Target, a DUF982 domain-containing protein from the Rhizobium/Agrobacterium group: MKTILFPADRRLAEVKRCSALLQALHGEEANRFWRSEMIHFVAAMRIAGAEDEDIRAQAGLFLKAVQIELEIAAGRETSVGG

Starting antibody Fv, with heavy (HC) and light (LC) chains each numbered sequentially: VH: QVQLLESGAELARPGASVKLSCKASGYTVTKGEIQWVRQRPGQGLEWIGAIDSSDGDTRYSQKFKGKATLTADTSSSTASMQLSSLASEDSAVYYCARPHNNRQYWGQGTSVTVSS VL: DIQMTQSPSSLSASLGGKVTITCKANQDVFNLVAWYQHKPGKGPRLLIYYADLLQSGISSRFSGSGSGRDYSFSISNLEPEDAATYYCLQAGSDSYTFGGGTKLEIK

The predicted pose of the binder on its target:
Amino acid sequence: MKTILFPADRRLAEVKRCSALLQALHGEEANRFWRSEMIHFVAAMRIAGAEDEDIRAQAGLFLKAVQIELEIAAGRETSVGG
Amino acid sequence: QVQLLESGAELARPGASVKLSCKASGYTVTKGEIQWVRQRPGQGLEWIGAIDSSDGDTRYSQKFKGKATLTADTSSSTASMQLSSLASEDSAVYYCARPHNNRQYWGQGTSVTVSS
Amino acid sequence: DIQMTQSPSSLSASLGGKVTITCKANQDVFNLVAWYQHKPGKGPRLLIYYADLLQSGISSRFSGSGSGRDYSFSISNLEPEDAATYYCLQAGSDSYTFGGGTKLEIK
Repeated sequence: MKTILFPADRRLAEVKRCSALLQALHGEEANRFWRSEMIHFVAAMRIAGAEDEDIRAQAGLFLKAVQIELEIAAGRETSVGG
Repeated sequence: QVQLLESGAELARPGASVKLSCKASGYTVTKGEIQWVRQRPGQGLEWIGAIDSSDGDTRYSQKFKGKATLTADTSSSTASMQLSSLASEDSAVYYCARPHNNRQYWGQGTSVTVSS
Repeated sequence: DIQMTQSPSSLSASLGGKVTITCKANQDVFNLVAWYQHKPGKGPRLLIYYADLLQSGISSRFSGSGSGRDYSFSISNLEPEDAATYYCLQAGSDSYTFGGGTKLEIK
């Protein structure tokens, strides 16, 4: 594998941006935001010439990274509260 | 070497249909989204639509809904576009693009001429 | 469908110079703007995607920027092979749209 659609620093920045916005959203509004972000992520990769398997793999990694950032934020709140 | 094999130039009468094809060559074909674009004489590029070869899902610009029909056959590595009810304004060069290895590979173009 | 207004429609520039082309969408396209080069007898060539990311194998003389509805594309240190027509493309919706194109001549 030699295909890199987002440089590492740009991917991290996108993960942090998505996490920060998701922390401020609730319920259906958060769901709509997330669906929109995944649509945009896929569109960017399609334009660059990524194939379906690569898109799925990278979207999965991006989703996992955002989930980790959300868990870290929740852990900080719990620690401070506790 | 990665190449796209396109169907040859088409000469058609008004009201007819033509089917253009775009076949991948020189690599093991994997699934991705194939895009179709045209350029009329003296005009800019126009996006027609796209098809995901994995599930056949299609997207079209509003102008080409009902005009263009996209299909893909992964067993033959061929994407096709049928143009129906041809009119003089459909005379153009038609391009396809296939993704591979994080690059878009474009065909050289297929000419369609609709003569009255 | 989203409209893309590209300007200028044509321009002429000297070897070694720099040019800038703009595209304005009639709604937010979320940085989903690509820039293509098109020469007669050849298929389009992707240069920039996601507003400012350089496609693999493309010279860093090409650059892009912008956000929201307003996007720019520049070529620095112009070379003779840069003579072509350039197009923006929005992918911010299911139906993509090209700008009207900019014909670049090198004098």

Every structure here is predicted, and every binding outcome is inferred from those predictions rather than measured.

## Round 1

The replacements are LC Leu32 to Ile, Asp52 to Ser and Leu53 to Lys. LC Leu32 rests on target His40, Ala43 and Ala44, LC Asp52 pairs with target Arg10, and LC Leu53 covers target Phe6 and Arg10. Relative to the starting design, these changes weaken the predicted association.

LC Ile32 keeps the same partners, but the salt bridge disappears and LC Lys53 reaches only target Pro7. A positive charge may be unwelcome so near target Arg10.

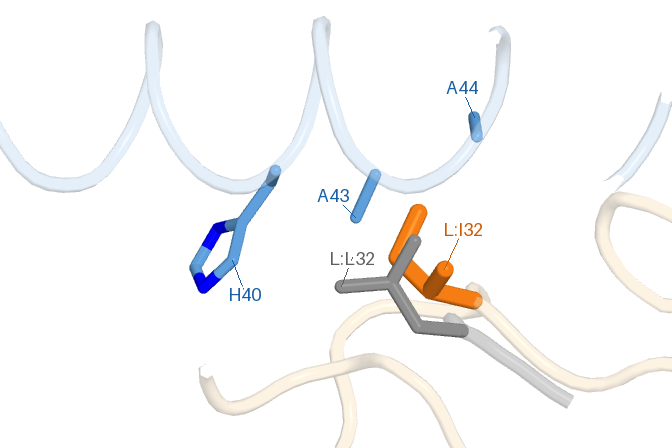
LC Leu32 to Ile beside target His40, Ala43 and Ala44, with the old side chain gray, the new one orange and target residues blue. Here and below, any dashes link polar atoms that lie close in one sampled model; the text follows the consensus of the predictions, so the two can differ.

## Round 2

This round changes HC Gly32 to Asp, and LC Leu32 to Ile, Tyr49 to Asp and Tyr96 to Val. LC Tyr49 hydrogen-bonds to the target's Leu5 backbone and touches its Ala48, while LC Tyr96 meets target Ile47. With these replacements, predicted binding goes down sharply.

No reliable complex emerges. Shrinking both tyrosines probably uncovers the nonpolar end of the target helix.

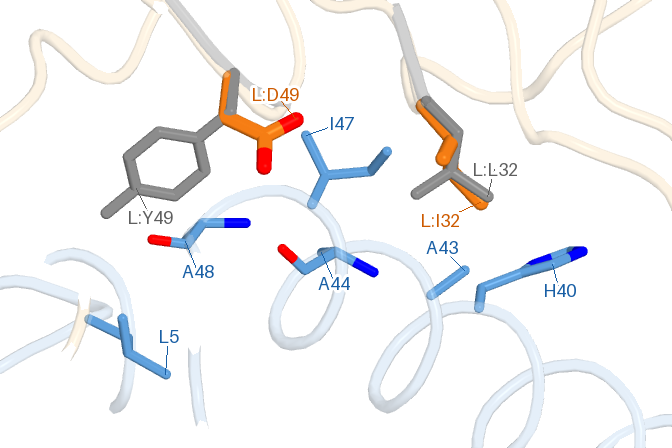
LC Leu32 to Ile and Tyr49 to Asp, overlaid on the earlier pose near target Leu5, His40 and Ala48.

## Round 3

HC Gly32 to Val and Ser54 to Gly accompany LC Tyr49 to Asn and Tyr50 to Lys. HC Ser54 hydrogen-bonds to target Asp52, and LC Tyr50 lies against target Phe6 and Ala44. As a result of the replacements, much of the predicted affinity is lost.

The binder's placement becomes uncertain, plausibly because polar side chains cannot stand in for the two neighboring rings.

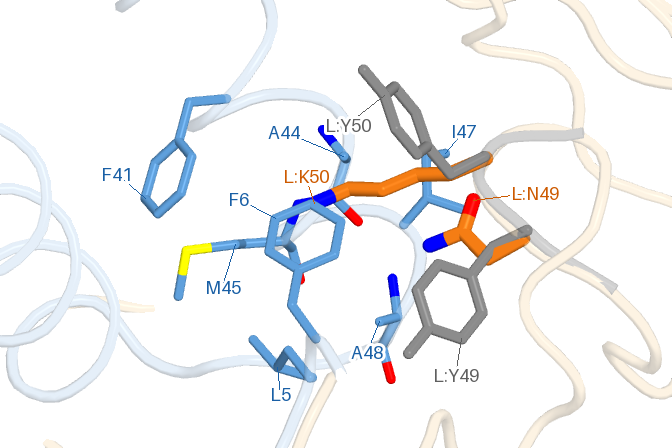
LC Tyr49 to Asn and Tyr50 to Lys, overlaid on the earlier pose near target Leu5, Phe6 and Ala44.

## Round 4

LC Leu32 to Ala and Leu53 to Ile alter the side chains facing target His40, Ala43 and Ala44, and target Phe6 and Arg10, respectively. Relative to the starting design, the pair strengthens the modelled association and is carried forward.

LC Ala32 touches only target His40, while LC Ile53 adds target Pro7. HC Asn101 and Asn102 also gain hydrogen bonds to target Glu51, although HC His100 loses its own. The whole Fv may be settling into a better fit.

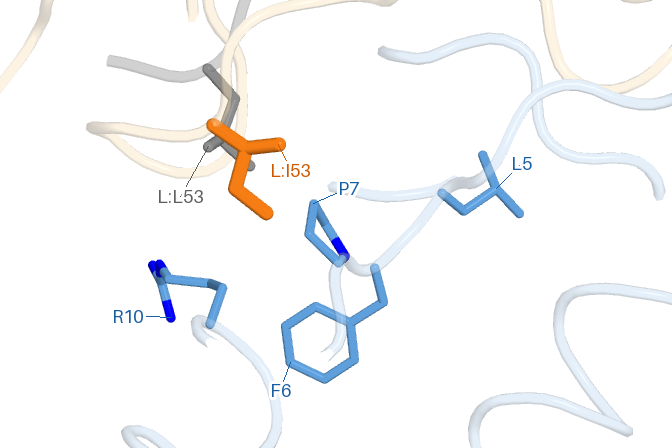
LC Leu53 to Ile beside target Phe6, Pro7 and Arg10.

## Round 5

HC Asp52 to Ser comes with LC Phe30 to Tyr, Asp52 to Ser and Leu54 to Arg. HC Asp52 pairs with target Arg46 but lies near target Asp52. LC Phe30 touches target His40, and LC Asp52 pairs with target Arg10. With these changes, predicted binding goes up, and all four are kept.

LC Tyr30 stays on target His40 and LC Ser52 hydrogen-bonds to target Arg10, while HC Ser52 and LC Arg54 make no lasting contact. Relief of repulsion between the aspartates may help offset the lost salt bridges.

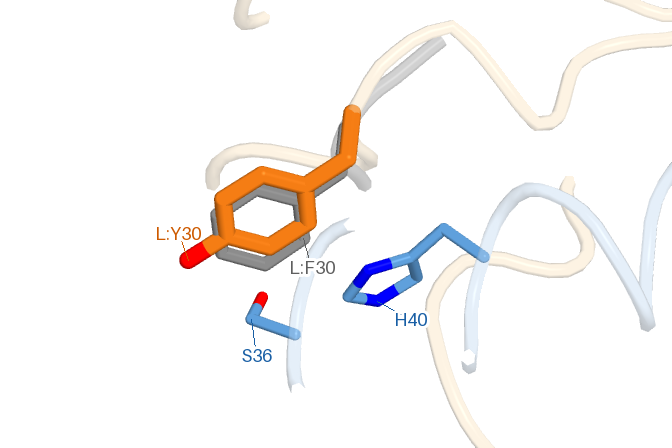
LC Phe30 to Tyr beside target Ser36 and His40.

## Round 6

The replacements are HC Arg103 to Lys, and LC Tyr49 to Trp, Tyr50 to Pro and Ile53 to Ala. LC Tyr50 now spans target Phe6, Arg10, Phe41, Ala44 and Met45, with LC Tyr49 alongside on target Met45 and Ala48. The result is a large loss of computed affinity.

No dependable pose is found. Proline likely cannot cover that broad patch and may distort the loop.

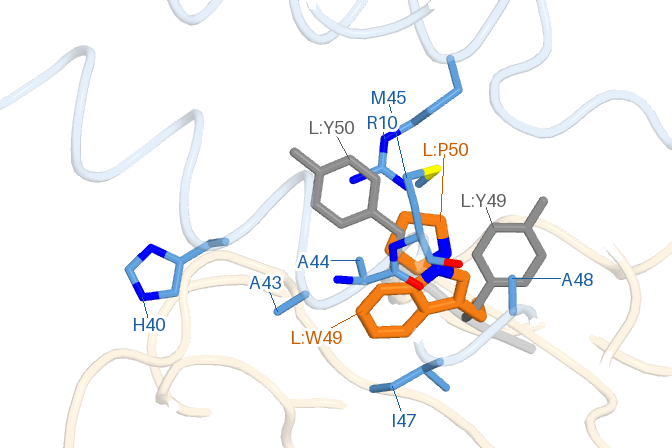
LC Tyr49 to Trp and Tyr50 to Pro, overlaid on the earlier pose near target Arg10, Met45 and Ala48.

## Round 7

This round tries LC Tyr30 to Ser, Ile53 to Leu and Gly92 to Leu. Target His40 touches LC Tyr30 and hydrogen-bonds to the LC Gly92 backbone. Relative to the best design so far, the predicted association is much weaker.

LC Ser30 and Leu92 both touch target His40, but the hydrogen bond is gone, and LC Leu53 trades target Pro7 for Phe6. Bulk in place of glycine may crowd the histidine.

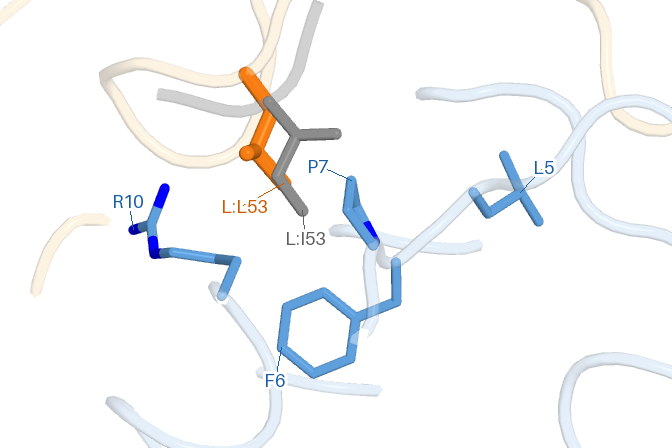
LC Ile53 to Leu beside target Phe6, Pro7 and Arg10.

## Round 8

HC Ile34 to Val and Asp57 to Glu join LC Val33 to Leu and Ile53 to Leu. Only LC Ile53 steadily contacts the target, at Pro7 and Arg10. With these replacements, predicted binding stays about level, and none is kept.

LC Leu53 holds the same partners and the others remain off the interface, which probably explains the tolerance.

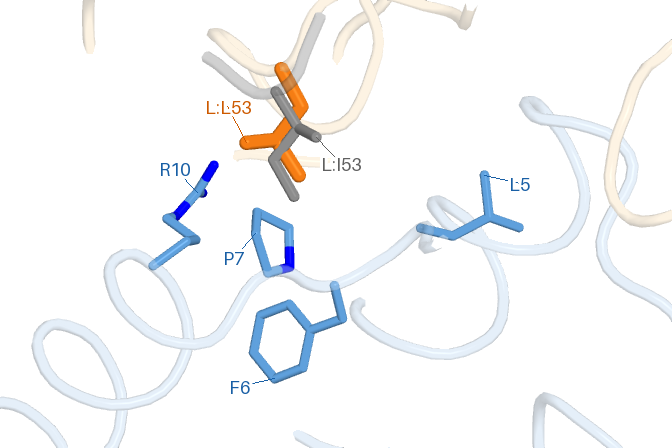
LC Ile53 to Leu near target Leu5, Phe6, Pro7 and Arg10.

## Round 9

The replacements are HC Asn102 to Gly and LC Asn31 to Gly. The first asparagine hydrogen-bonds to target Thr3, Glu51 and Asp54, and the second grazes target Arg10 and Glu14. Predicted affinity is neither clearly gained nor lost, so the best design so far stands.

HC Gly102 bonds backbone to backbone with target Gly49, perhaps compensating for the missing side chain. LC Gly31 has no stable partner.

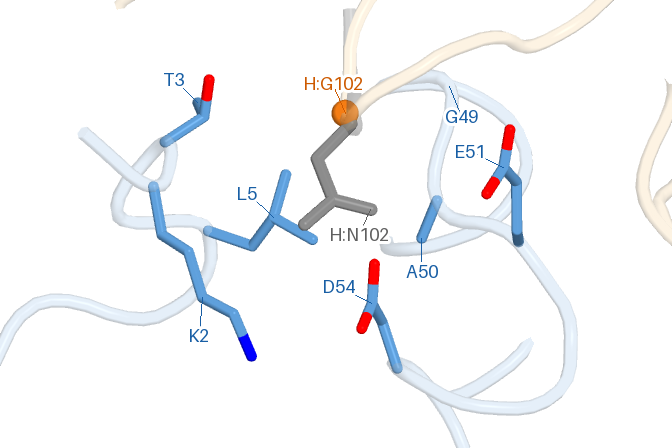
HC Asn102 to Gly beside target Thr3, Gly49, Glu51 and Asp54.

## Round 10

HC Lys31 to Tyr comes with LC Tyr30 to Asp, Ser56 to Ala and Gly92 to Leu. In order, the old residues contact target Asp52, His40, Thr3 and His40 again. Relative to the best design so far, the set greatly weakens the modelled association.

Each position keeps its partner, but the hydrogen bonds from LC position 92 to target His40 and from LC Tyr49 to target Leu5 vanish. LC Leu92, shared with round 7, is a suspect, though it is not isolated.

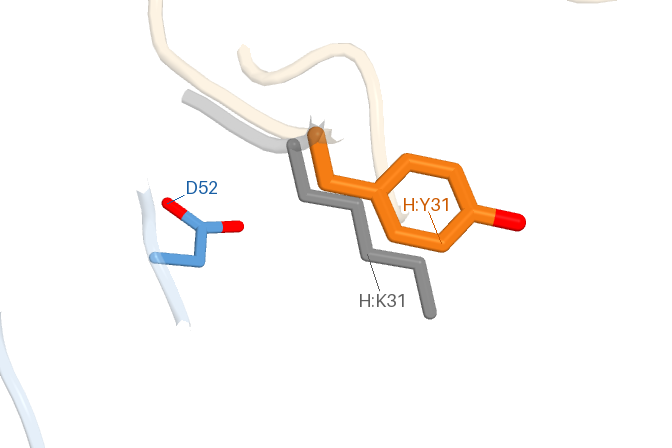
HC Lys31 to Tyr beside target Asp52.

## Round 11

This round changes HC Asn102 to Gln, and LC Tyr30 to Trp, Asn31 to Leu and Tyr50 to Val. LC Tyr30 leans on target His40, and LC Tyr50 covers the patch around target Phe6 and Phe41. With these changes, expected binding falls steeply.

The complex cannot be modelled with confidence. Valine is probably too short to replace the LC Tyr50 ring.

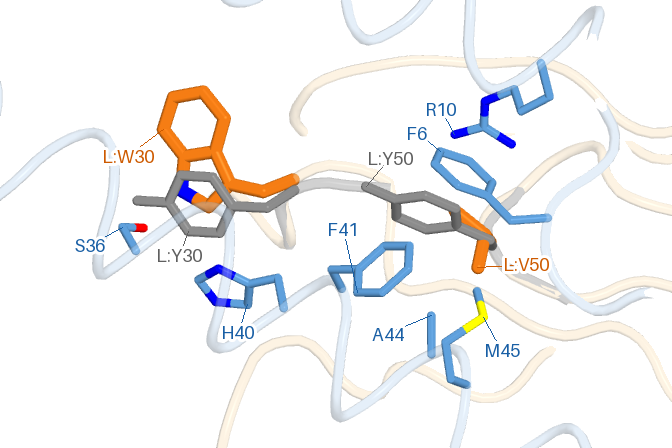
LC Tyr50 to Val and Tyr30 to Trp, overlaid on the earlier pose near target Phe6, His40 and Phe41.

## Round 12

HC Gly32 to Leu is paired with HC Asn102 to Gly. The old glycine brushes target Ala50 and Asp52, and the asparagine bonds to target Thr3, Glu51 and Asp54. As a result of the pair, a great deal of predicted affinity is lost.

HC Gly102 again bonds to target Gly49, but HC Leu32 finds no steady partner, and HC Ser54 and Arg103 lose their hydrogen bonds to the target. Since round 9 tolerates HC Gly102, the leucine is the likelier cause, perhaps by displacing nearby loops.

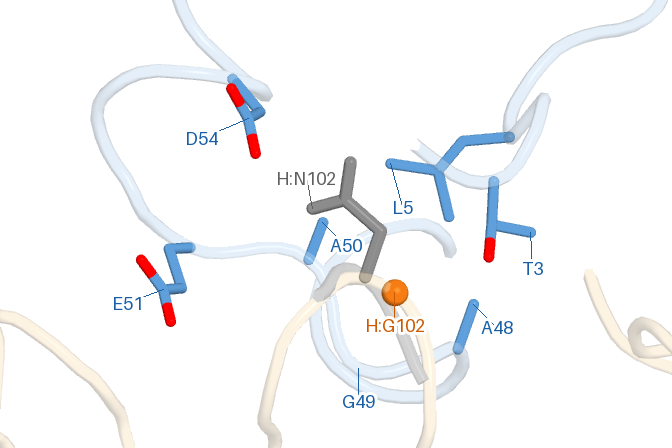
HC Asn102 to Gly near target Thr3, Gly49 and Asp54.

## Round 13

The replacements are HC Val29 to Ile, and LC Tyr30 to Val and Val33 to Leu. Only LC Tyr30 has a steady partner, target His40. Relative to the best design so far, they strengthen the predicted association, and all three are carried forward.

LC Val30 touches target Glu37 as well as His40, and LC Tyr50 reaches target Glu14, although HC Glu33 loses its salt bridge to target Arg46. The compact valine may fit the helix better, while the other two could adjust loop shape.

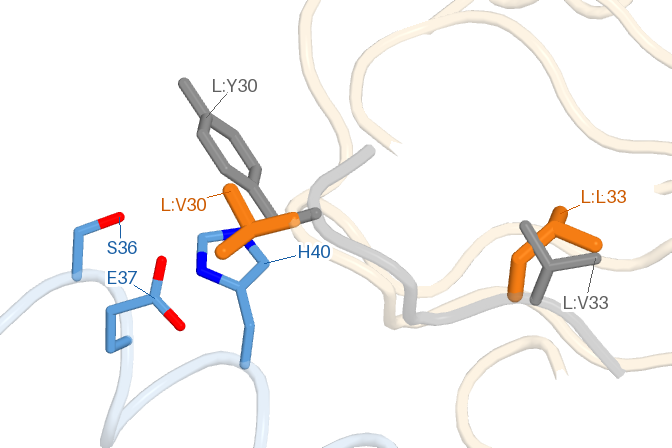
LC Tyr30 to Val and Val33 to Leu, with target Ser36, Glu37 and His40.

## Round 14

HC Asn102 to Lys joins LC Asn31 to Glu, Gln55 to Met and Ser56 to Tyr. LC Gln55 hydrogen-bonds to the target's Ala48 backbone, and HC Asn102 and LC Ser56 both touch target Thr3. With these replacements, computed binding drops sharply.

HC Lys102 and LC Glu31 form salt bridges with target Asp54 and Arg17, respectively. However, LC Glu31 also sits near target Glu14, LC Met55 gives up the hydrogen bond, and HC Lys31 loses its backbone bond to target Asp52. These costs may outweigh the new charge pairs.

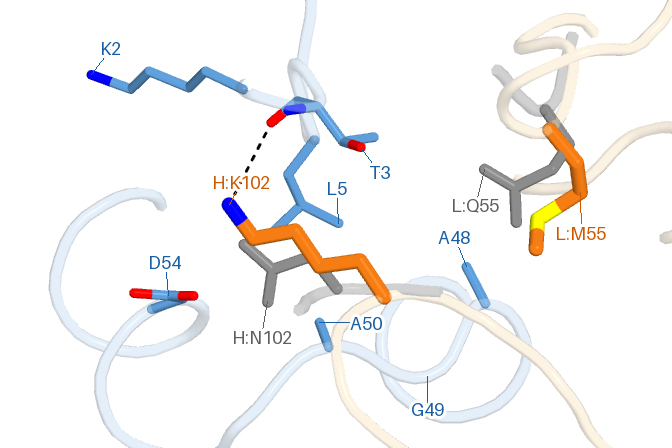
HC Asn102 to Lys and LC Gln55 to Met beside target Thr3, Ala48 and Asp54.

## Round 15

This round tries HC Arg103 to Tyr and LC Val29 to Asp. The arginine's backbone bonds to that of target Gly49, and the valine skims target His40. As a result of the changes, predicted affinity is lost.

LC Asp29 hydrogen-bonds to target Ser36 and His40, but LC Val30 leaves that histidine and HC Tyr103 lacks the backbone bond. The new polar contacts seem not to repay those losses.

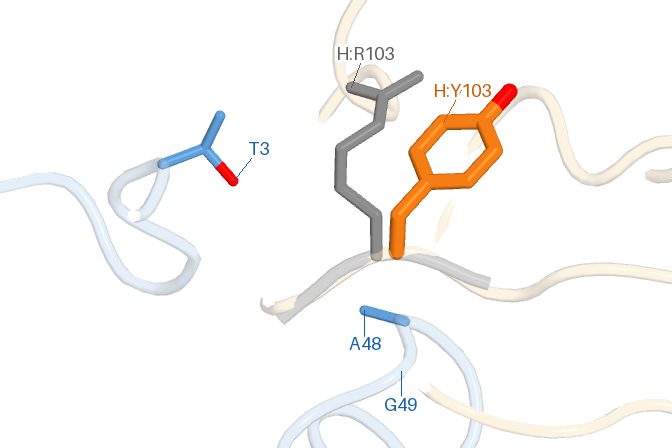
HC Arg103 to Tyr beside target Thr3, Ala48 and Gly49.

## Round 16

HC Lys31 to Ser and Arg103 to Asn accompany LC Tyr49 to His and Ala91 to Arg. The first three old residues bond to the target backbone at Asp52, Gly49 and Leu5, and LC Ala91 sits against target Ile47. Relative to the best design so far, the modelled association is far weaker.

No trustworthy pose results. A long, charged arginine may fit poorly against target Ile47, and histidine may not reach as far as tyrosine.

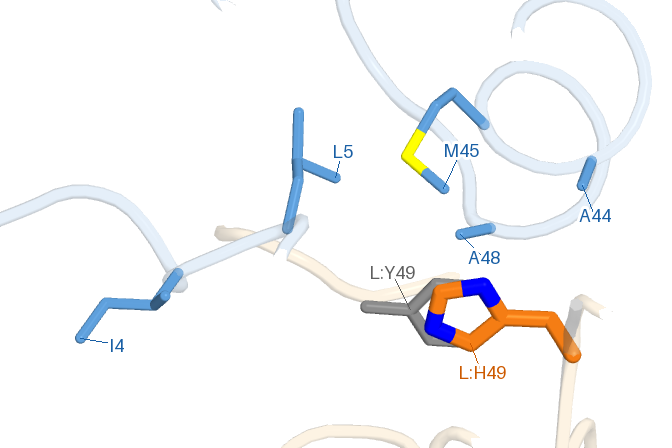
LC Tyr49 to His, overlaid on the earlier pose near target Leu5, Met45 and Ala48.

## Round 17

The replacements are HC Gln104 to Asp, and LC Val29 to Leu, Val30 to Gln and Tyr49 to Leu. HC Gln104 and LC Tyr49 bond to the target backbone at Ala48 and Leu5, and both valines lie by target His40. With these changes, predicted binding goes far down.

LC Leu29 and Gln30 gain hydrogen bonds to target His40 and Ser36, and LC Leu49 still makes nonpolar contacts. Both earlier bonds to the target backbone are missing, however, suggesting that packing alone is not enough here.

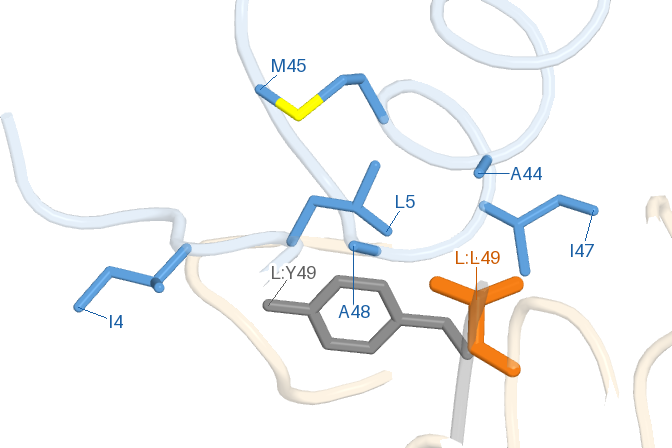
LC Tyr49 to Leu beside target Leu5, Ala44, Ile47 and Ala48.

## The resulting design

The best design overall comes from round 13, includes the replacements from rounds 4 and 5, and is predicted to bind far better than the start.

Its sequence: VH: QVQLLESGAELARPGASVKLSCKASGYTITKGEIQWVRQRPGQGLEWIGAISSSDGDTRYSQKFKGKATLTADTSSSTASMQLSSLASEDSAVYYCARPHNNRQYWGQGTSVTVSS VL: DIQMTQSPSSLSASLGGKVTITCKANQDVVNALAWYQHKPGKGPRLLIYYASIRQSGISSRFSGSGSGRDYSFSISNLEPEDAATYYCLQAGSDSYTFGGGTKLEIK

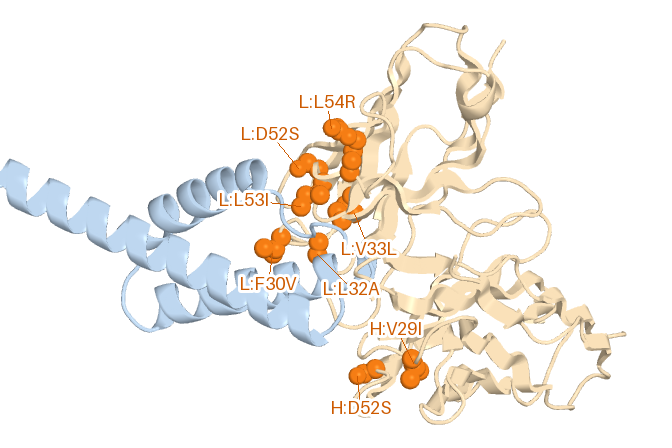
The whole final complex, with the target pale blue, the binder pale orange and side chains that differ from the start as orange spheres.

## What this target wants

The predictions favor tyrosines at LC 49 and 50, covering target Phe6, Phe41, Ala44, Met45 and Ala48 and bonding to its Leu5 backbone. Every variant replacing either fares far worse, though always alongside other changes. The favored designs also keep LC Ala91 and Tyr96 against target Ile47, and hydrogen bonds from LC Gln55 and the HC Lys31, Arg103 and Gln104 backbones to the target backbone between Ala48 and Asp52.

Around this core, the models prefer modest side chains: LC Val30 and Ala32 at target His40, nonpolar LC Ile53 near target Pro7, and neutral serine at position 52 of both chains. These arrive in groups, so none earns sole credit.

The predictions argue against putting side chains on HC Gly32 or bulk on LC Gly92, placing like charges near target Arg10 or Glu14, and trading bonds to the target backbone for new polar contacts at the rim.